# Editing a minibinder against an MntA family antitoxin

The target is an MntA family adenylyltransferase, the antitoxin of a type VII toxin-antitoxin system from Fusobacteriaceae.

Target sequence: MDEIILKSIIECLKDFECKVIYIFGSYAIGKVNEESDIDIAFLSDKKIEKYDIFIKAQEISSKVNREIDLIDLKDSTTVFQNQVVRNGVVILDKEPIEREKFEIVVLKKYMELNELRKELLDDYSENLEEFIRSRRN

Starting binder, 94 residues: QNAEEAIDKILIVIEVLDYDSGEDGFSTEGFEELFSIGKEIGENIDDDDDEVKSLIEKALSMVESLMEKAQDNDELMELYKILRKLIEKFQKLR

Here is the predicted structure of the unmutated complex.
């Protein structure tokens, strides 16, 4: 049953040319509710419009008979990316080395937010400009 | 010192707030919406004054709502004040 759902998700997302697909949230951690929503996050080099993501989520939802939340990781915050990377289950991985690099960058950016928080509470205007410049490496 | 740099500052502070709320188990859904609004403002930075003005006013309204929920957390309140100030400065630049 779960295997059929995962295959349906991957097949539906084929035209998004995903490099990586994650399942996250309650479905990924094995919650025992058959009506649980399925939270899906993907990485693709293709620019995908928000409207197309919405329509695709409805298509998947119709096929698997569950509510679908479908997220383009490229357009989400670092905090959200970190949650998906740490707690999600990879169901498609076409680029293992590139995925590992992405996950390392997300962790690095996440750790940098903690330091920036301290600096903003001290002197936000100077420290924010310095932070932006330092990220260009 | 242009409008693009100002929006980058806004987006980074939204992410810092998102980070801070995640530490307390607070929902991140509101910050994803605020972040998306900020990105949309950046994409339309040179365009229609009325549409960008509406997005800015929506962002400020969301920040005010979040500040009401954060009244008892001095550090969180200070971060929201920084974000509001950056948005107000951006509004004056355009």

The site combines the target's loop K74 to T77, the helix that follows it, and a helical stretch from Y110 to Y124, with K50 nearby. The binder meets it with helices 1, 2 and 4. All structures and outcomes here are computational predictions, not measurements. Edits always refer to binder residues, and each mutant is made from, and compared with, the best design so far.

## Y19H, E75D and I82P

Q: Is the Y19H, E75D, I82P mutant predicted to bind more strongly?

A: No, far more weakly, and it has no reliable pose. Before the edits, binder Y19 lies against target Y110, L113 and N114, binder E75 forms a salt bridge with target R117, and binder I82 touches target L120 and Y124. Proline probably disrupts helix 4, but the three edits cannot be separated.

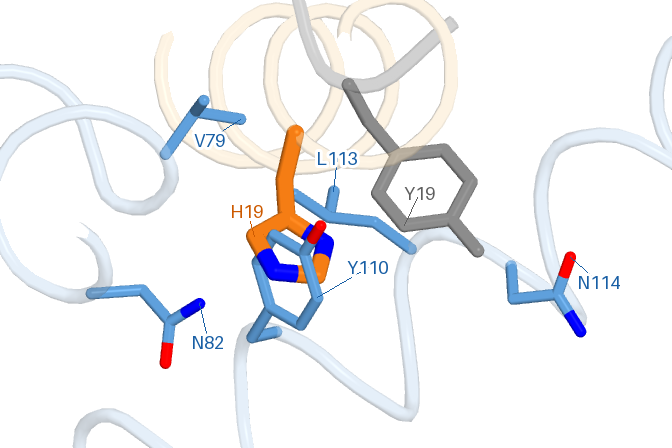
Y19H overlaid on the earlier pose near target Y110, L113 and N114, with the old side chain gray, the new one orange and target residues blue. Dashes in these pictures mark polar contacts in a single prediction; the text counts only contacts that most of the models share.

## E78K

Q: Should E78K go into the affinity-maturation round?

A: Yes; it is predicted to boost binding, and it becomes the best design so far. Glutamate and lysine both rest against target L121 from helix 4, so the contacts do not explain the gain. Reversing a charge on this acidic binder may help.

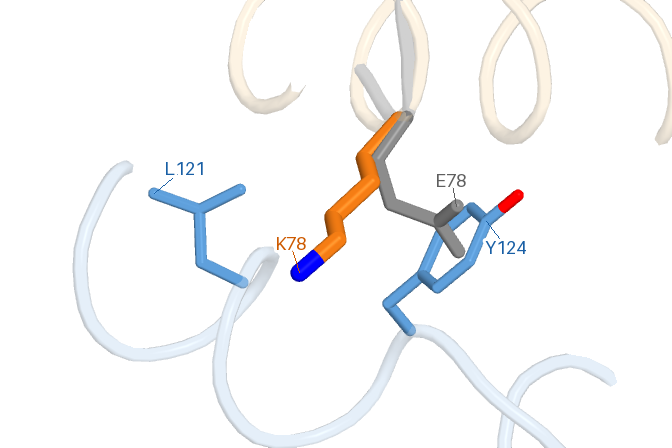
E78K near target L121 and Y124, with the old binder overlaid on the new pose.

## E40Q, E75Q and L79Q

Q: Verdict on E40Q, E75Q and L79Q?

A: Strongly detrimental in the prediction, with no trustworthy complex. The edits neutralize the binder's salt-bridge partners for target K50 (E40) and R117 (E75), and make L79 polar where it meets target L120 and L121. Any of these could contribute.

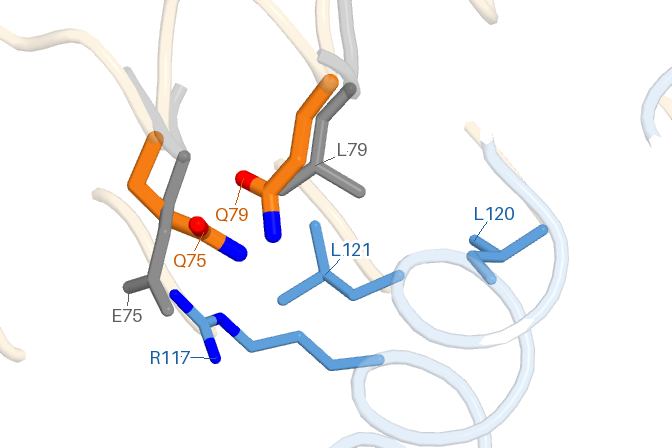
L79Q and E75Q overlaid on the earlier pose near target R117, L120 and L121.

## F35M

Q: Does the F35M mutant come out as a stronger binder?

A: No, it is predicted to be much weaker and cannot be placed with confidence. Binder F35, on helix 2, lies along target D75, S76 and T77. Methionine is hydrophobic too, but probably cannot replace a flat, rigid ring against this loop.

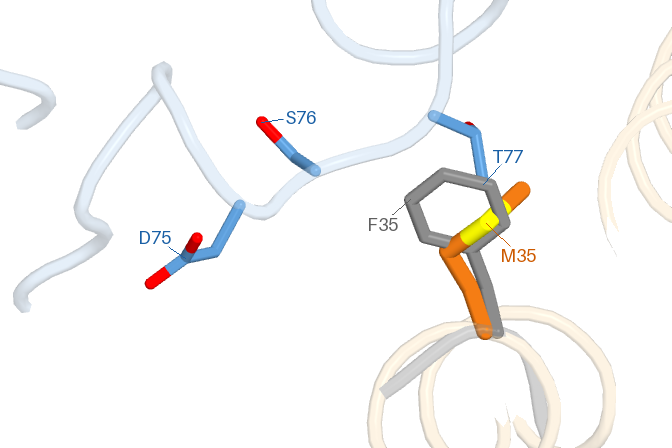
F35M overlaid on the earlier pose near target D75, S76 and T77.

## E40D

Q: Is E40D worth carrying forward?

A: It is optional; predicted binding is about the same, and E40 stays. The shorter aspartate still forms the salt bridge from helix 2 to target K50, whose long, flexible side chain can presumably reach either acid.

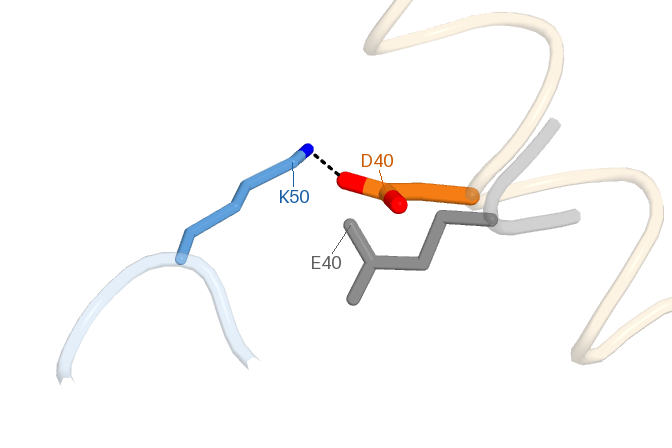
E40D beside target K50.

## E15M

Q: Verdict on E15M?

A: Severely detrimental to predicted binding, leaving the pose uncertain. Binder E15, on helix 1, touches target T77 and hydrogen-bonds to both the side chain and backbone of T78. Methionine has similar length but no carboxylate, so it likely leaves those polar groups without a partner.

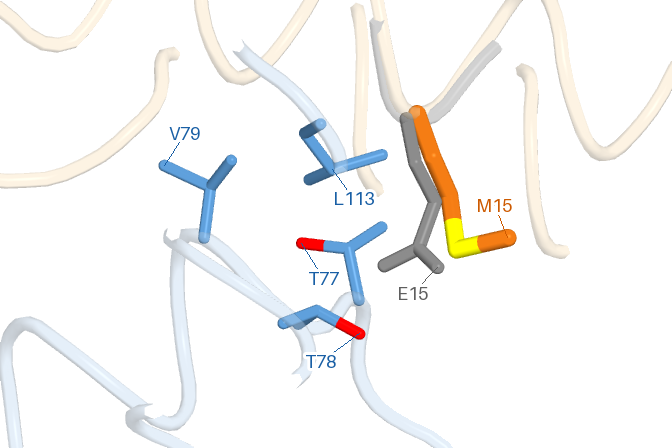
E15M overlaid on the earlier pose near target T77, T78, V79 and L113.

## K9Y, E15R and D18E

Q: Is the K9Y, E15R, D18E mutant expected to be a stronger binder?

A: No, a far weaker one, with no dependable pose. In the unedited helix 1, K9 touches target I132 and D18 hydrogen-bonds to target T77. Arginine cannot accept hydrogen bonds as E15 does, making it a plausible cause given E15M, although it is not isolated here.

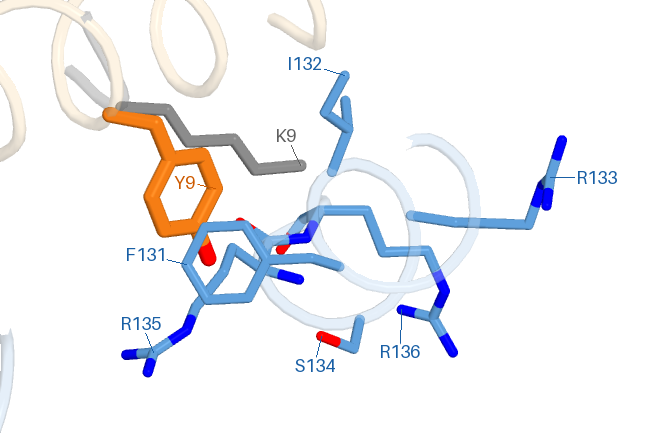
K9Y overlaid on the earlier pose near target F131 to R136.

## Y19F

Q: Should Y19F be taken further?

A: It can be, but computed binding is essentially unchanged, so Y19 stays. Phenylalanine keeps the contacts with target Y110, L113 and N114. The tyrosine's starting hydrogen bond to N114 is already absent in the best design so far, which may be why its hydroxyl is dispensable.

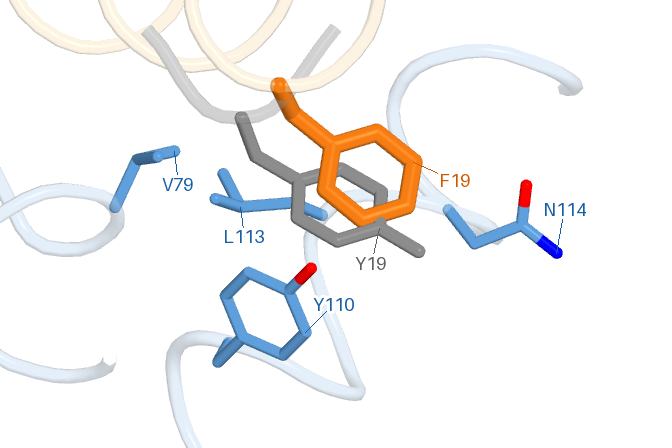
Y19F among target V79, Y110, L113 and N114.

## Y19R, F31W and K89D

Q: Verdict on Y19R, F31W and K89D?

A: Neutral in the prediction, and not carried forward. Binder R19 still lies against target Y110 and L113 and adds a hydrogen bond to the Y110 backbone, so a ring seems unnecessary here. Binder position 31 only grazes target T77 either way, while K89D loses a salt bridge to target E129. Gains and losses may cancel.

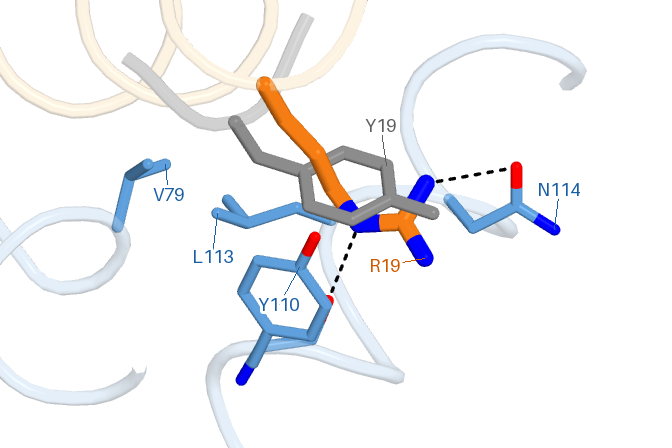
Y19R among target V79, Y110, L113 and N114.

## F35T

Q: Is the F35T mutant a stronger binder in the model?

A: No, it is much weaker, and its placement is unreliable. Small, β-branched threonine probably covers little of the target loop from D75 to T77. Together with F35M, this suggests that the ring itself matters.

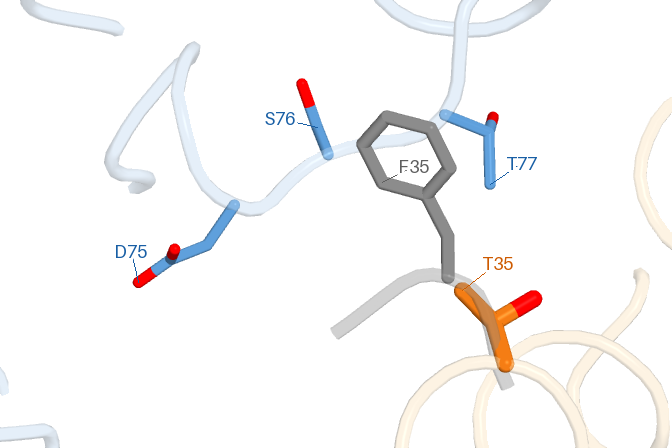
F35T beside target D75, S76 and T77.

## D18F, F35I and K39R

Q: Should D18F, F35I and K39R go into the next design?

A: No; they are predicted to undermine binding badly, and no convincing pose emerges. D18F removes the group that hydrogen-bonds to target T77, and K39R reshapes the salt-bridge partner of target D75. F35I again removes the ring, which could be enough, though the blame cannot be divided.

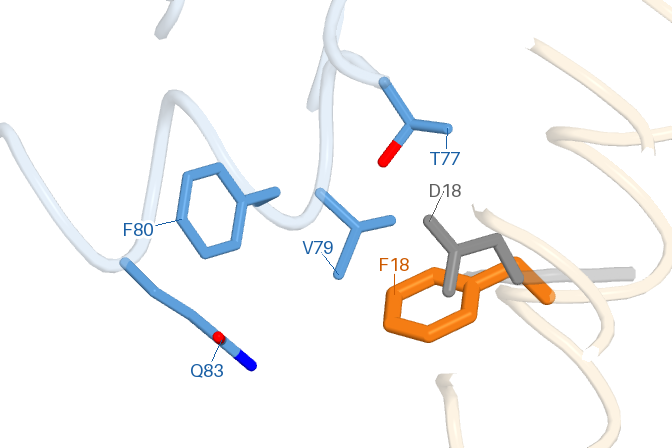
D18F overlaid on the earlier pose near target T77, V79, F80 and Q83.

## E75K

Q: Verdict on E75K?

A: Detrimental to predicted binding. Lysine keeps the contact with target L121 but replaces the salt bridge to target R117 with two positive charges close together. Repulsion likely explains why the same substitution fares differently at binder positions 75 and 78, just one helical turn apart.

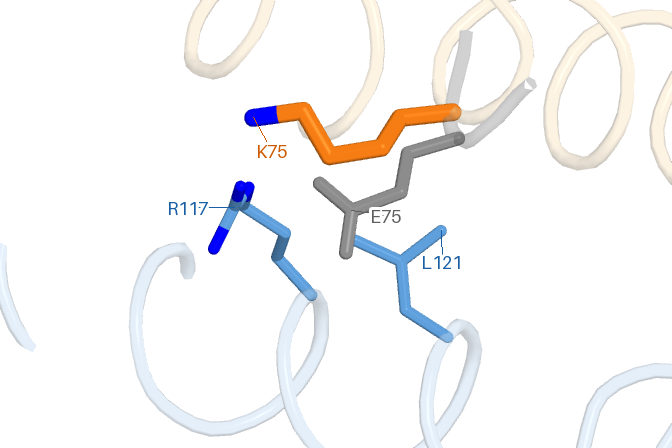
E75K beside target R117 and L121.

## I82V

Q: Is the I82V mutant predicted to hold the target more tightly?

A: No, it comes out weaker. Binder I82 meets target L120 and Y124, whereas the smaller valine touches L128 and I132 instead. Binder K9 also shifts, gaining hydrogen bonds to the backbone of target F131 and S134. These apparently do not repay the lost hydrophobic fit.

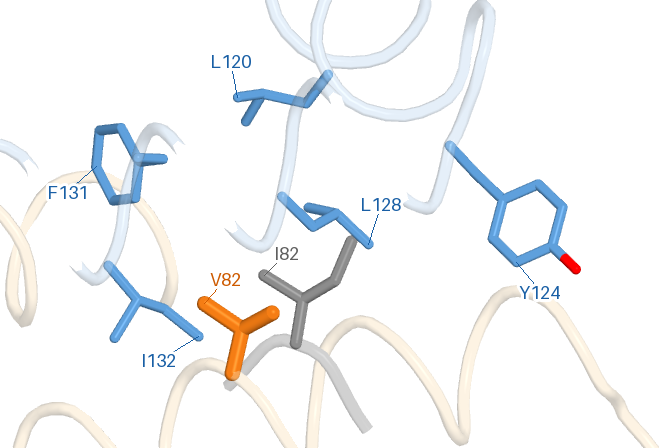
I82V near target L120, Y124, L128, F131 and I132.

## D18A, T28I and K85M

Q: Do D18A, T28I and K85M belong in the next design?

A: Yes; together they raise predicted binding and give the new best design so far. Binder A18 gives up the hydrogen bond to target T77 but still touches V79. In the binder's loop, I28 reaches target F80, which T28 does not, and F26 gains contacts with target F24, F80 and Q83. Binder position 85 has no steady contact either way, and the salt bridge from binder K39 to target D75 disappears. Added hydrophobic contact around F80 is a plausible reason, but no single edit can be credited.

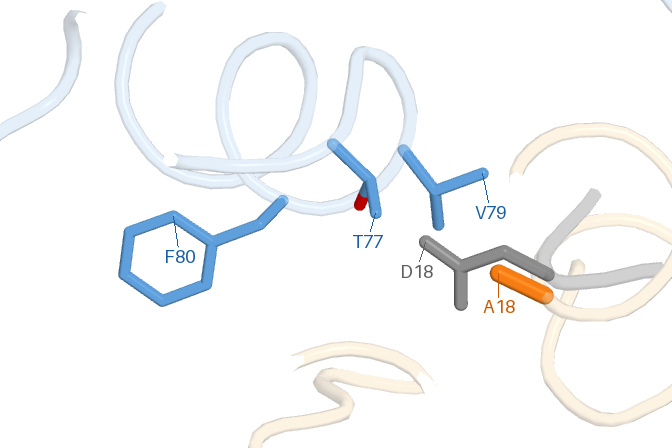
D18A near target T77, V79 and F80.

## K9P, F26L and L79I

Q: Verdict on K9P, F26L and L79I?

A: Highly detrimental in the model, with no credible pose. Binder K9 only brushes target Y124, but proline could distort helix 1. F26L removes a ring lying against target F24, F80, Q83 and V84, and L79I changes the branching beside target L120 and L121. Their separate effects are unknown.

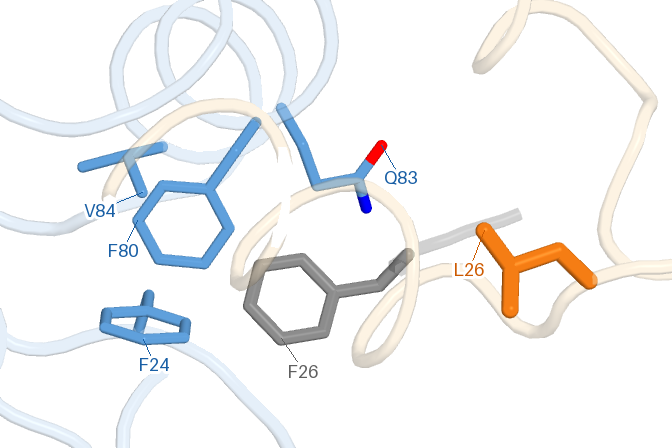
F26L overlaid on the earlier pose near target F24, F80, Q83 and V84.

## E32F

Q: Does the E32F mutant bind more strongly in the prediction?

A: No, more weakly. Binder E32, on helix 2, hydrogen-bonds to the side chain and backbone of target T77 and touches F80. Phenylalanine cannot make those bonds and settles against target I71 and S76, while binder F26 loses contacts. The loop appears to prefer a hydrogen-bond acceptor here.

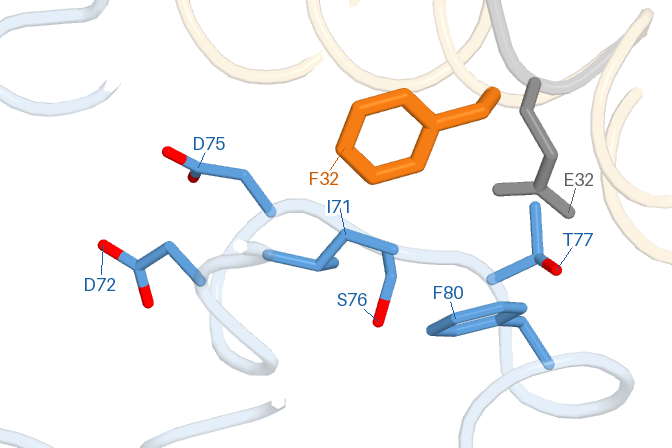
E32F near target I71, S76, T77 and F80.

## G22D

Q: Should G22D be carried forward?

A: Yes; it gives a large predicted boost to binding and becomes the best design so far. Binder G22, on helix 1, makes no steady contact. Aspartate touches target V79 and hydrogen-bonds to Q83 and Y110, and neighboring binder E23 also bonds to Y110. These new bonds likely outweigh the contacts that binder F26 loses with target F24, F80 and Q83.

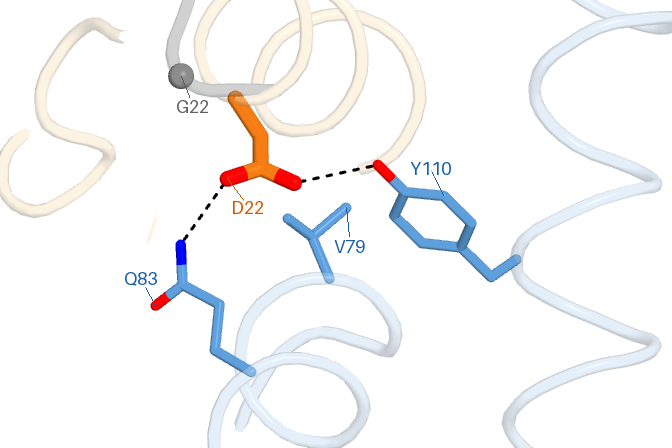
G22D beside target V79, Q83 and Y110.

## What this target wants from a binder

The best design overall carries D18A, G22D, T28I, E78K and K85M. It is predicted to bind far better than the start, with a confidently modelled interface.

Final sequence: QNAEEAIDKILIVIEVLAYDSDEDGFSIEGFEELFSIGKEIGENIDDDDDEVKSLIEKALSMVESLMEKAQDNDELMKLYKILRMLIEKFQKLR

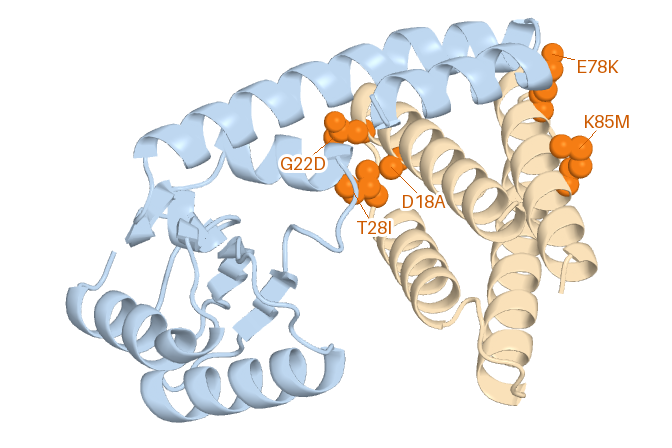
The final complex, with the target pale blue, the binder pale orange and side chains that differ from the start as orange spheres.

The predictions favor carboxylates at binder positions 15, 32 and 22, accepting hydrogen bonds from target T78, T77 and the Q83/Y110 pair respectively. They also favor phenylalanine at binder position 35, along the target loop from D75 to T77.

On the target's helical stretch, they favor an acid at binder position 75 facing R117, which also pairs with binder D20. Hydrophobic binder residues V13, V16, L79 and I82 cover the surface from target L116 to Y124, which M85 also reaches in the final model. Lysine is preferred to glutamate at binder position 78. Binder A18 and I28 cover target V79 and F80, though their benefit is seen only in combination with M85. Binder position 19 accepts tyrosine or phenylalanine, and position 40 either acid.

The predictions argue against losing the ring at binder position 35, replacing the acids at 15 or 32 with hydrophobic residues, shrinking I82, or putting a positive charge beside target R117. Prolines within helices also look risky, although they appear only alongside other edits.